Student: What surface of the target does the binder cover?

Tutor: The target is a bacterial thioredoxin-dependent peroxiredoxin, an enzyme that reduces peroxides. The binder, a helical minibinder of 66 residues, lies across a loop leading into a helix and over a neighbouring stretch of strands. All structures and outcomes here are computed predictions, so real binding may differ.

Student: These are the starting sequences.

Target: MLKEGDIMPEFSLVGDDGNKYTNEDMKGKKTVIYFYPRSNTPGCTKEAQSFQRVYELLLENGINVFGISPDKSATQLKFKEKYELPFTLLSDVDKSIADKFGAYGEKKLYGKVSMGIIRSTFVFDENGVVIKVYPKVKTAEHGEEIAKFFGLMD

Binder: GYEEFLEYVFENYDDPNFPLLDYIRDYFVDMWLIENGELPSEEEGARELDKLIKRVKRAVEEHKAQ

Computed backbone of the complex, before any changes:
Amino acid sequence: MLKEGDIMPEFSLVGDDGNKYTNEDMKGKKTVIYFYPRSNTPGCTKEAQSFQRVYELLLENGINVFGISPDKSATQLKFKEKYELPFTLLSDVDKSIADKFGAYGEKKLYGKVSMGIIRSTFVFDENGVVIKVYPKVKTAEHGEEIAKFFGLMD
Amino acid sequence: GYEEFLEYVFENYDDPNFPLLDYIRDYFVDMWLIENGELPSEEEGARELDKLIKRVKRAVEEHKAQ
């Protein structure tokens, strides 16, 4: 998994709006990138809504938010529209970008092992340098947790 | 919730690349953490996950019969 001081991996992903988004496009602002397994689970919904509650505050302070999952662009758009999410969702269908971040790996559940997206969050400075990693995420108030990290809440 | 999850399963179960078991496991984990703040114990969790897997598979078979 990426660690503090690492450089944002090179990527080019299609967003929910059909546009391409690259690591170079994110320079100049602080960036929060969070990985979620699937847009159609309750945890992914709660996590997205937590960011929704703080997004305006983050954006006003030079911090943008992107969500990444294996969902196709059309599925991301449906998810975004259903919950009126204000930030861009990126489609990593082959999971190659999650793998570069170290957000794709072995998952164990009651003795069963599978490969999947690790729910995680990466925070980057304006130069694309990692300044914080959340290798495990509790979904309901994660957006607020990020805002607190930046000193914007409490 | 469960109905929305099941609709997505019905839209995708015919796709040989659709990872049905992984999707059920992700749903299970999400629901338990949301409702209880934690996953059930090893013994209870294995049993409850197996029940969910069987329930979803039965629902898929019933949907195919329509």

Each trial mutates the best design so far, the parent. What does A46L, in the binder's third helix, do in trial 1?

Tutor: It is predicted to be harmless but no help, so the parent stays. A46 already rests against the target's Y110, and leucine finds no additional partner. Meanwhile binder L49 loses contact with target L109, and binder Y23 loses its hydrogen bond to the target's N40 backbone.

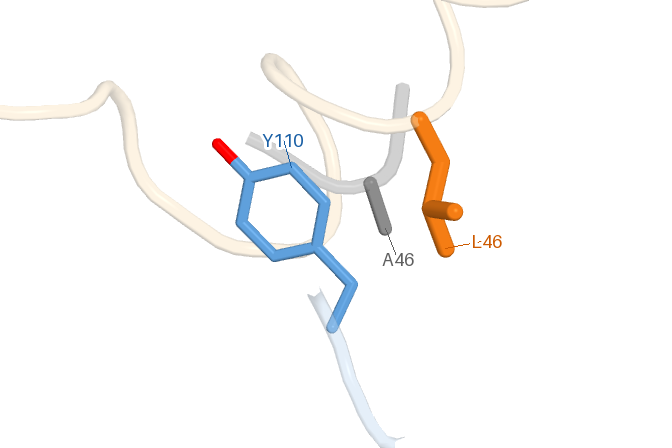
A46L beside target Y110, with the old side chain in gray, the new one in orange and the target in blue. Only one of the repeated predictions is pictured each time, with dashes for its possible hydrogen bonds; the text follows the consensus of the predictions, so the two can differ.

Student: And R25K, in the second helix, for trial 2?

Tutor: It comes out far ahead in the prediction and becomes the parent. Arginine only lies against the target's L109. Lysine keeps that contact, adds K112, and hydrogen bonds to S114 and the backbone of K107 and K112. Its compact amino group probably fits among these oxygens better than arginine's broad tip. Binder D22 also gains a salt bridge to target K107, although binder D30 loses its bonds to T41 and R119.

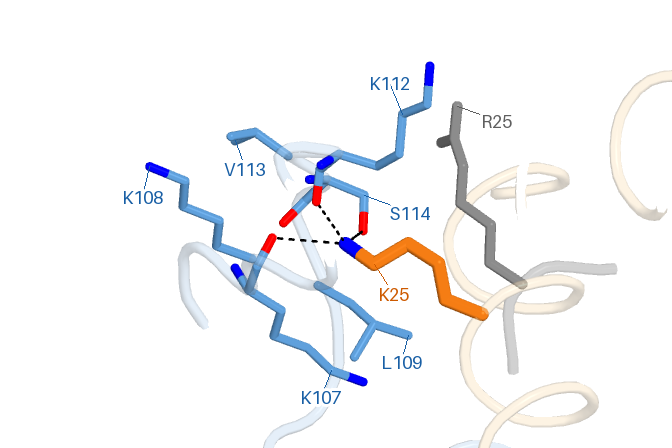
R25K among target K107, L109, K112 and S114.

Student: Trial 3 pairs K25M with its neighbour D26N. How does that fare?

Tutor: The pair is more likely to bind, by the model, and is carried forward. Methionine gives up lysine's hydrogen bonds but fits against the target's L109, K112 and S114. N26 stays on target P37 and replaces the salt bridge to K107 with a hydrogen bond. In the first helix, binder E4 and Y8 gain hydrogen bonds to target Y83 and R38. Neither mutation can be credited alone.

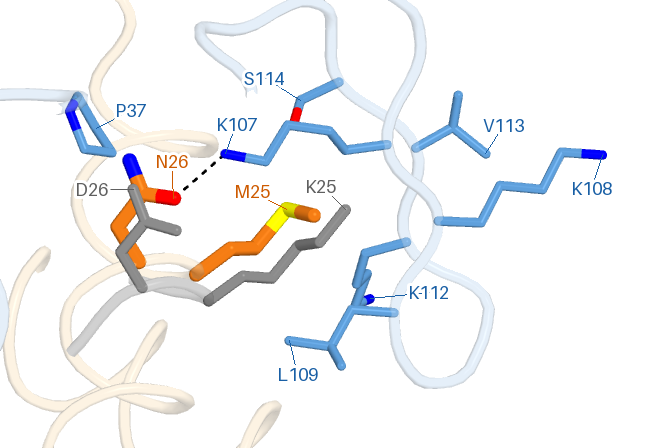
K25M and D26N with target P37, K107, L109, K112 and S114.

Student: What about N26D with D30E, both in the second helix, in trial 4?

Tutor: They come out behind in the prediction and are dropped. D26 forms salt bridges with the target's R38 and K107, so more charge pairing does not guarantee a gain. In this parent, D30 bonds to target T41, R119 and the G43 backbone. Glutamate keeps those bonds but loses contact with P42, and binder Y8 leaves S39 and N40. The longer acid may fit less snugly, though either mutation could be responsible.

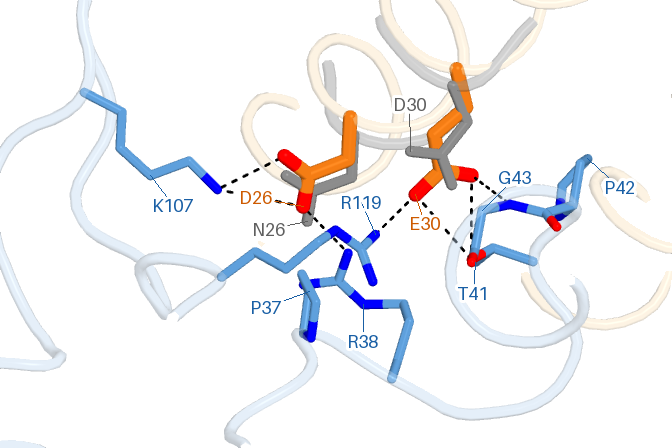
D30E and N26D near target P37, R38, T41, P42, G43, K107 and R119.

Student: Trial 5 stays on that helix with V29I and I34T. What happens?

Tutor: The combination is predicted to be harmful, leaving the parent in place. I29 meets the target's L109 just as valine does. I34 covers target P42 and K46, whereas the smaller, polar threonine only hydrogen bonds to K46. Losing that nonpolar cover is a plausible cost, but it is not isolated, and binder E4 also loses its salt bridge to target K82.

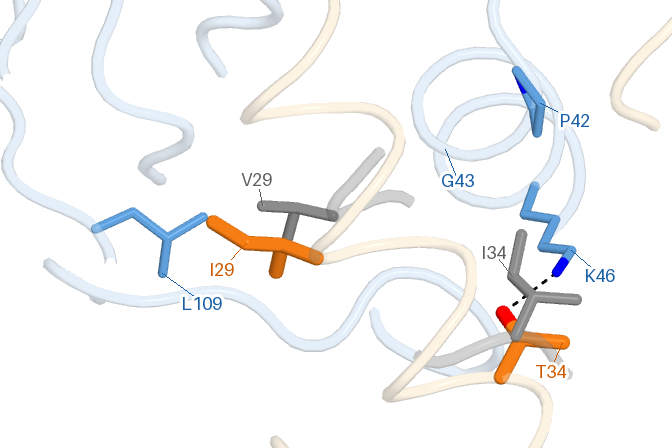
I34T and V29I with target P42, G43, K46 and L109.

Student: How do N17Y, in the loop after the first helix, D30S and A46F do in trial 6?

Tutor: That design is far less likely to bind, by the model, and is discarded. Y17, like asparagine, only grazes the target's R38 and K95, while F46 lies against Y110 and G111. Serine at 30 keeps P42 and the G43 backbone bond but loses T41 and the R119 salt bridge. Removing that acid is the likeliest cause, although the other mutations may contribute.

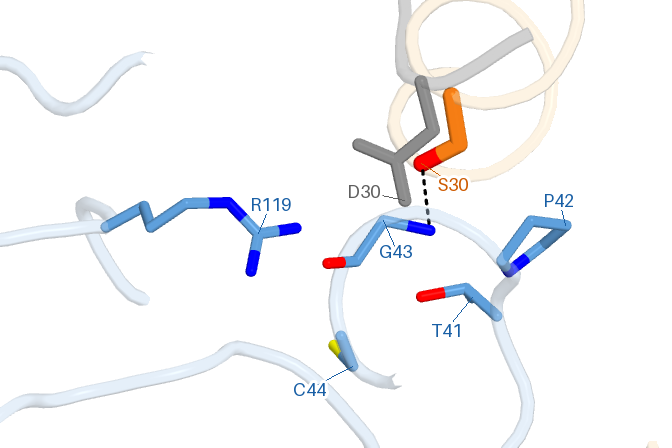
D30S near target T41, P42, G43, C44 and R119.

Student: Trial 7 is E42Q, in the third helix. Does the charge matter?

Tutor: The prediction comes out about level, so the parent stays. Glutamate hardly reaches the target's Y110, and glutamine settles against it, while binder D15 loses its salt bridge to target K72. With no charged partner at the interface, position 42 seems not to need an acid.

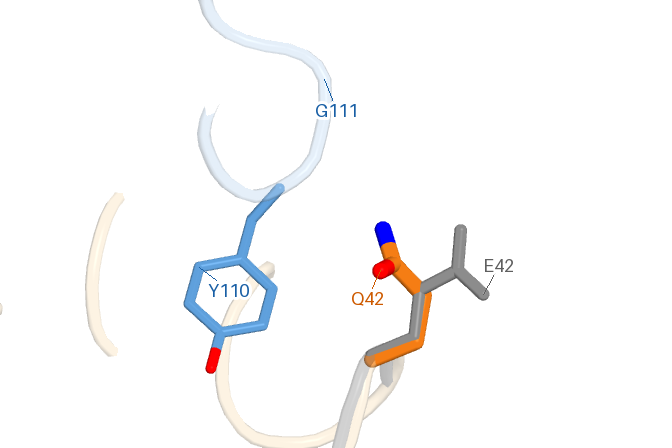
E42Q beside target Y110 and G111.

Student: And N17E, in the loop, for trial 8?

Tutor: By the model, binding is about as likely as before, and the mutation is not kept. Asparagine brushes the target's R38 and K95. An acid could suit those basic residues, but here glutamate makes no lasting contact with the target. The salt bridge from binder D15 to target K72 is again lost.

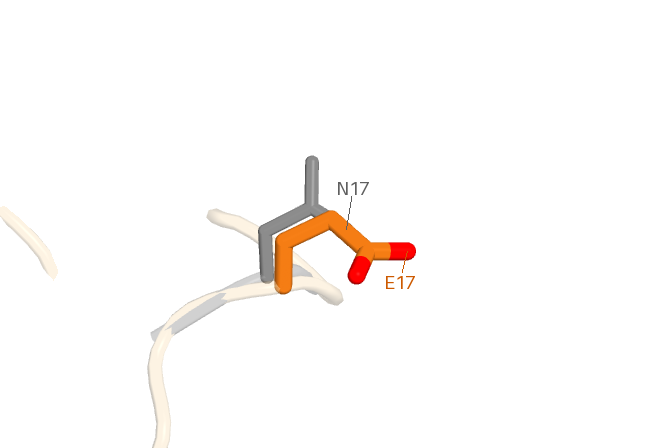
N17E, with no target residue close enough to be drawn.

Student: Trial 9 combines N17E with P19N, in the same loop, and M25K. What is the outcome?

Tutor: Together they are predicted to be helpful, and this becomes the parent. E17 now forms a salt bridge with the target's K95, and its backbone hydrogen bonds to R38 and K95. P19 skims target R38, whereas N19 skims S114 and M115. K25 recovers its hydrogen bonds to S114 and the K107 and K112 backbone. Since N17E alone makes little difference, removing proline may free the loop to place E17, but the returning lysine could also explain the gain.

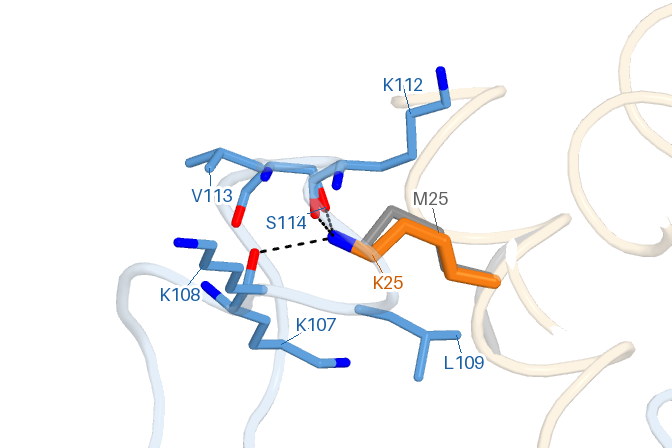
M25K among target K107, L109, K112 and S114.

Student: What do F18M, N26T and L39I do in trial 10?

Tutor: They are predicted to be harmless, with no clear benefit, so the parent stands. In the first loop, M18 lies against the target's R38 as phenylalanine does. T26 keeps P37 and trades the K107 hydrogen bond for contact with T41. In the second loop, I39 stays as marginal to L109 and Y110 as leucine. These positions appear to tolerate modest swaps, at least together.

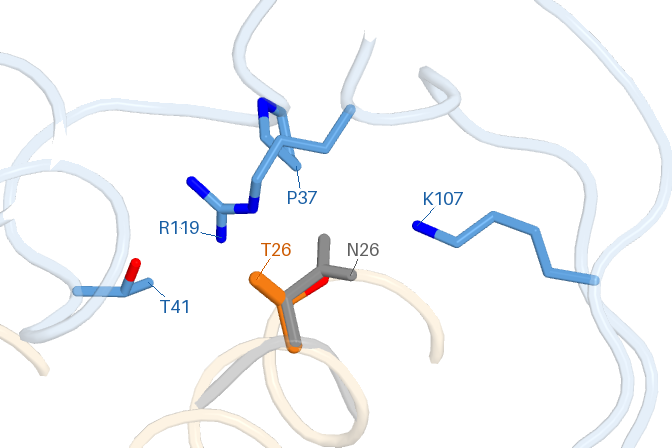
N26T with target P37, T41, K107 and R119.

Student: Trial 11 has L39M and P40D in the second loop, with L49Y in the third helix. Where does it land?

Tutor: Far behind in the prediction, and it is set aside. In the parent, L39 is peripheral, P40 rests on the target's Y110 and hydrogen bonds to it through the backbone, and L49 nestles against L109, Y110 and K112. The variant cannot be placed reliably on the target, so its contacts are unknown. An acid at 40 or a bulky ring at 49 might disrupt this largely nonpolar patch.

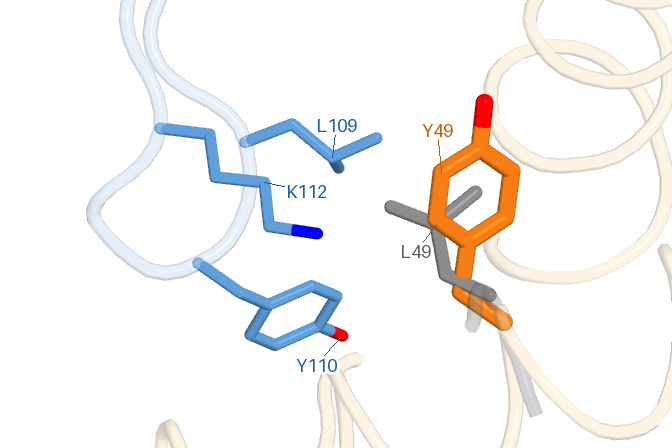
L49Y near target L109, Y110 and K112.

Student: What about E11R in the first helix, D15G in the following loop and A46V, for trial 12?

Tutor: This design is less likely to bind, by the model, so the parent remains. E11 and D15 form salt bridges with the target's K78 and K72, and neither replacement holds any steady contact. V46 sits closer to target Y110 than alanine does. Losing the acids, and putting a positive charge near a lysine, probably outweighs that, though the mutations are not separated.

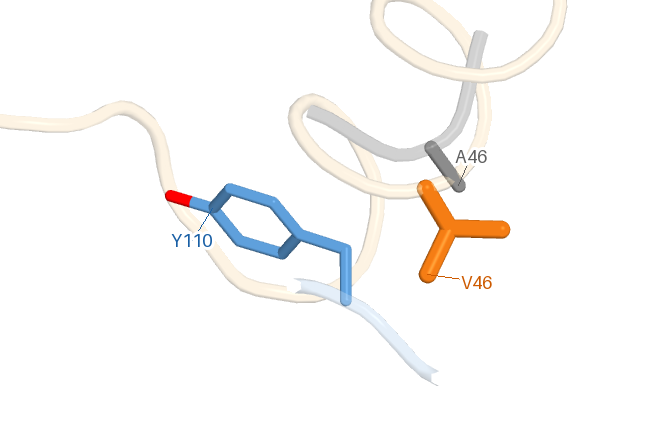
A46V beside target Y110.

Student: Trial 13 is D22N, in the second helix. How does it compare?

Tutor: It is predicted to be very harmful and is not kept. Asparagine preserves the hydrogen bond to the target's S114 but loses the salt bridge to K107, and binder L21 slips off S114. Because the two side chains are so similar in shape, this single mutation points to the negative charge as what matters.

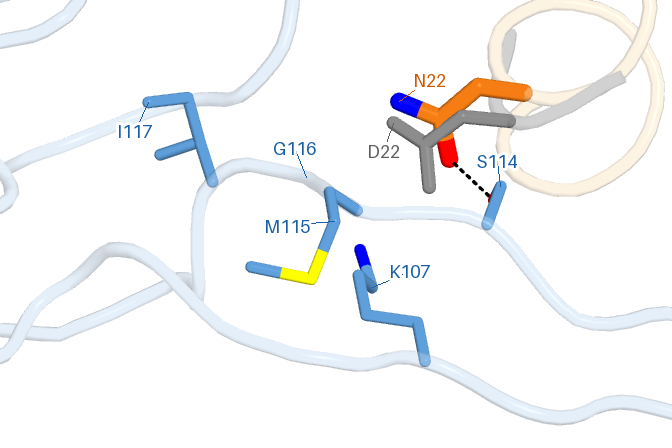
D22N with target K107, S114, M115, G116 and I117.

Student: And D50P, in the third helix, for trial 14?

Tutor: The model makes it far less likely to bind, and the parent stays. D50 forms a salt bridge with the target's K112, while the proline variant has no dependable placement. Proline removes the charge and also lacks the backbone NH that a helix needs, so the damage may be to the binder's fold as well as to that contact.

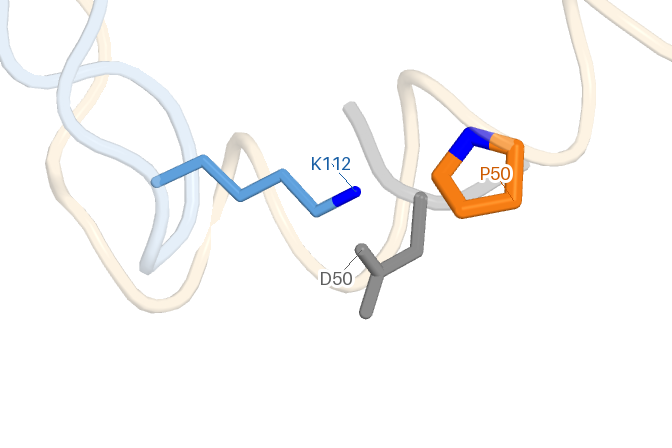
D50P near target K112.

Student: What does Y23D, in the second helix, do in trial 15?

Tutor: It comes out roughly even in the prediction and is not adopted. Tyrosine lies against the target's R38 and T41 and hydrogen bonds to the S39 backbone. Aspartate keeps only R38 but adds a salt bridge to it, while binder Y8 loses its hydrogen bond to R38 and binder E4 its bridge to K82. The new charge pair may offset those losses.

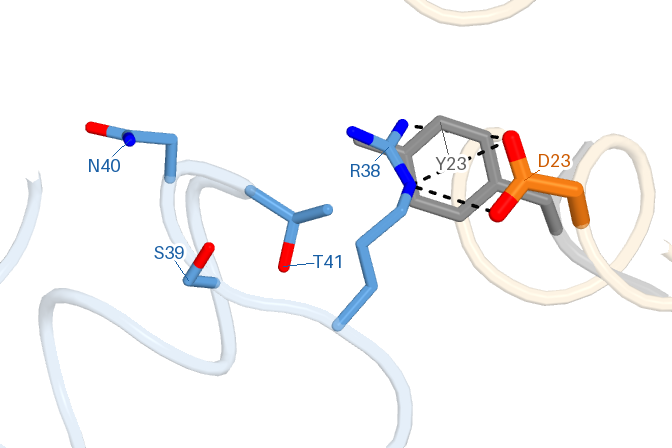
Y23D with target R38, S39, N40 and T41.

Student: Trial 16 is F18W, in the first loop. What is the result?

Tutor: It falls behind the parent in the prediction and is dropped. Both rings lie against the target's R38, so that contact does not explain it. Binder Y8 loses target S39 and binder E11 loses its bridge to K78, suggesting that the larger ring may nudge the first helix.

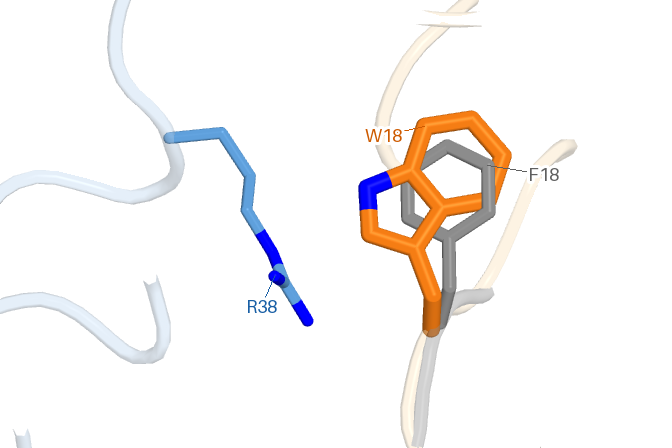
F18W beside target R38.

Student: Which design is best overall?

Tutor: The one from trial 9, which differs from the start by N17E, P19N, R25K and D26N. It is far more likely to bind than the start, by the model, and its interface is predicted with confidence.

Final binder: GYEEFLEYVFENYDDPEFNLLDYIKNYFVDMWLIENGELPSEEEGARELDKLIKRVKRAVEEHKAQ

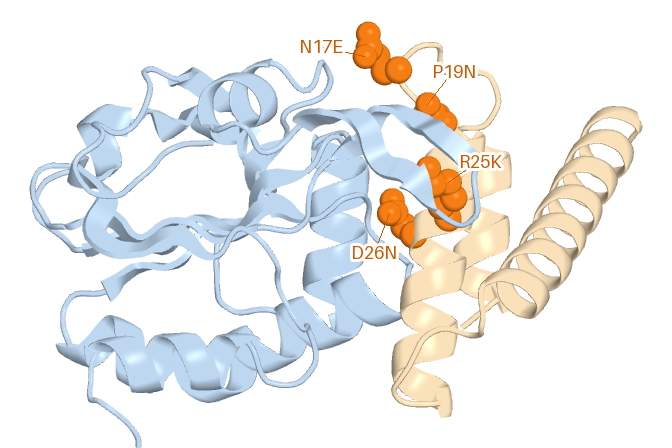
The final complex, with the target in pale blue, the binder in pale orange and side chains that differ from the start as orange spheres.

Student: So what does this target want from a binder?

Tutor: The predictions favor acids facing its basic residues and nonpolar side chains on its exposed hydrophobic spots. The binder's second helix carries the core. The clearest single-mutation evidence is for an acid at 22, facing target K107, and for lysine over arginine at 25, although methionine also serves there alongside N26. Combined mutations suggest keeping D30 by target T41 and R119, I34 on P42, and P40 and L49 around Y110. At the edges, binder E11, D15, E17 and D50 pair with target lysines, while Y8 and F18 lie against R38.

Binder positions 23, 42 and 46 show some freedom. The predictions argue against neutralizing D22, putting proline at 50 or enlarging F18 to tryptophan and, less certainly, against changing D30, removing the acids at 11 and 15, or disturbing the nonpolar contacts with target P42, L109 and Y110.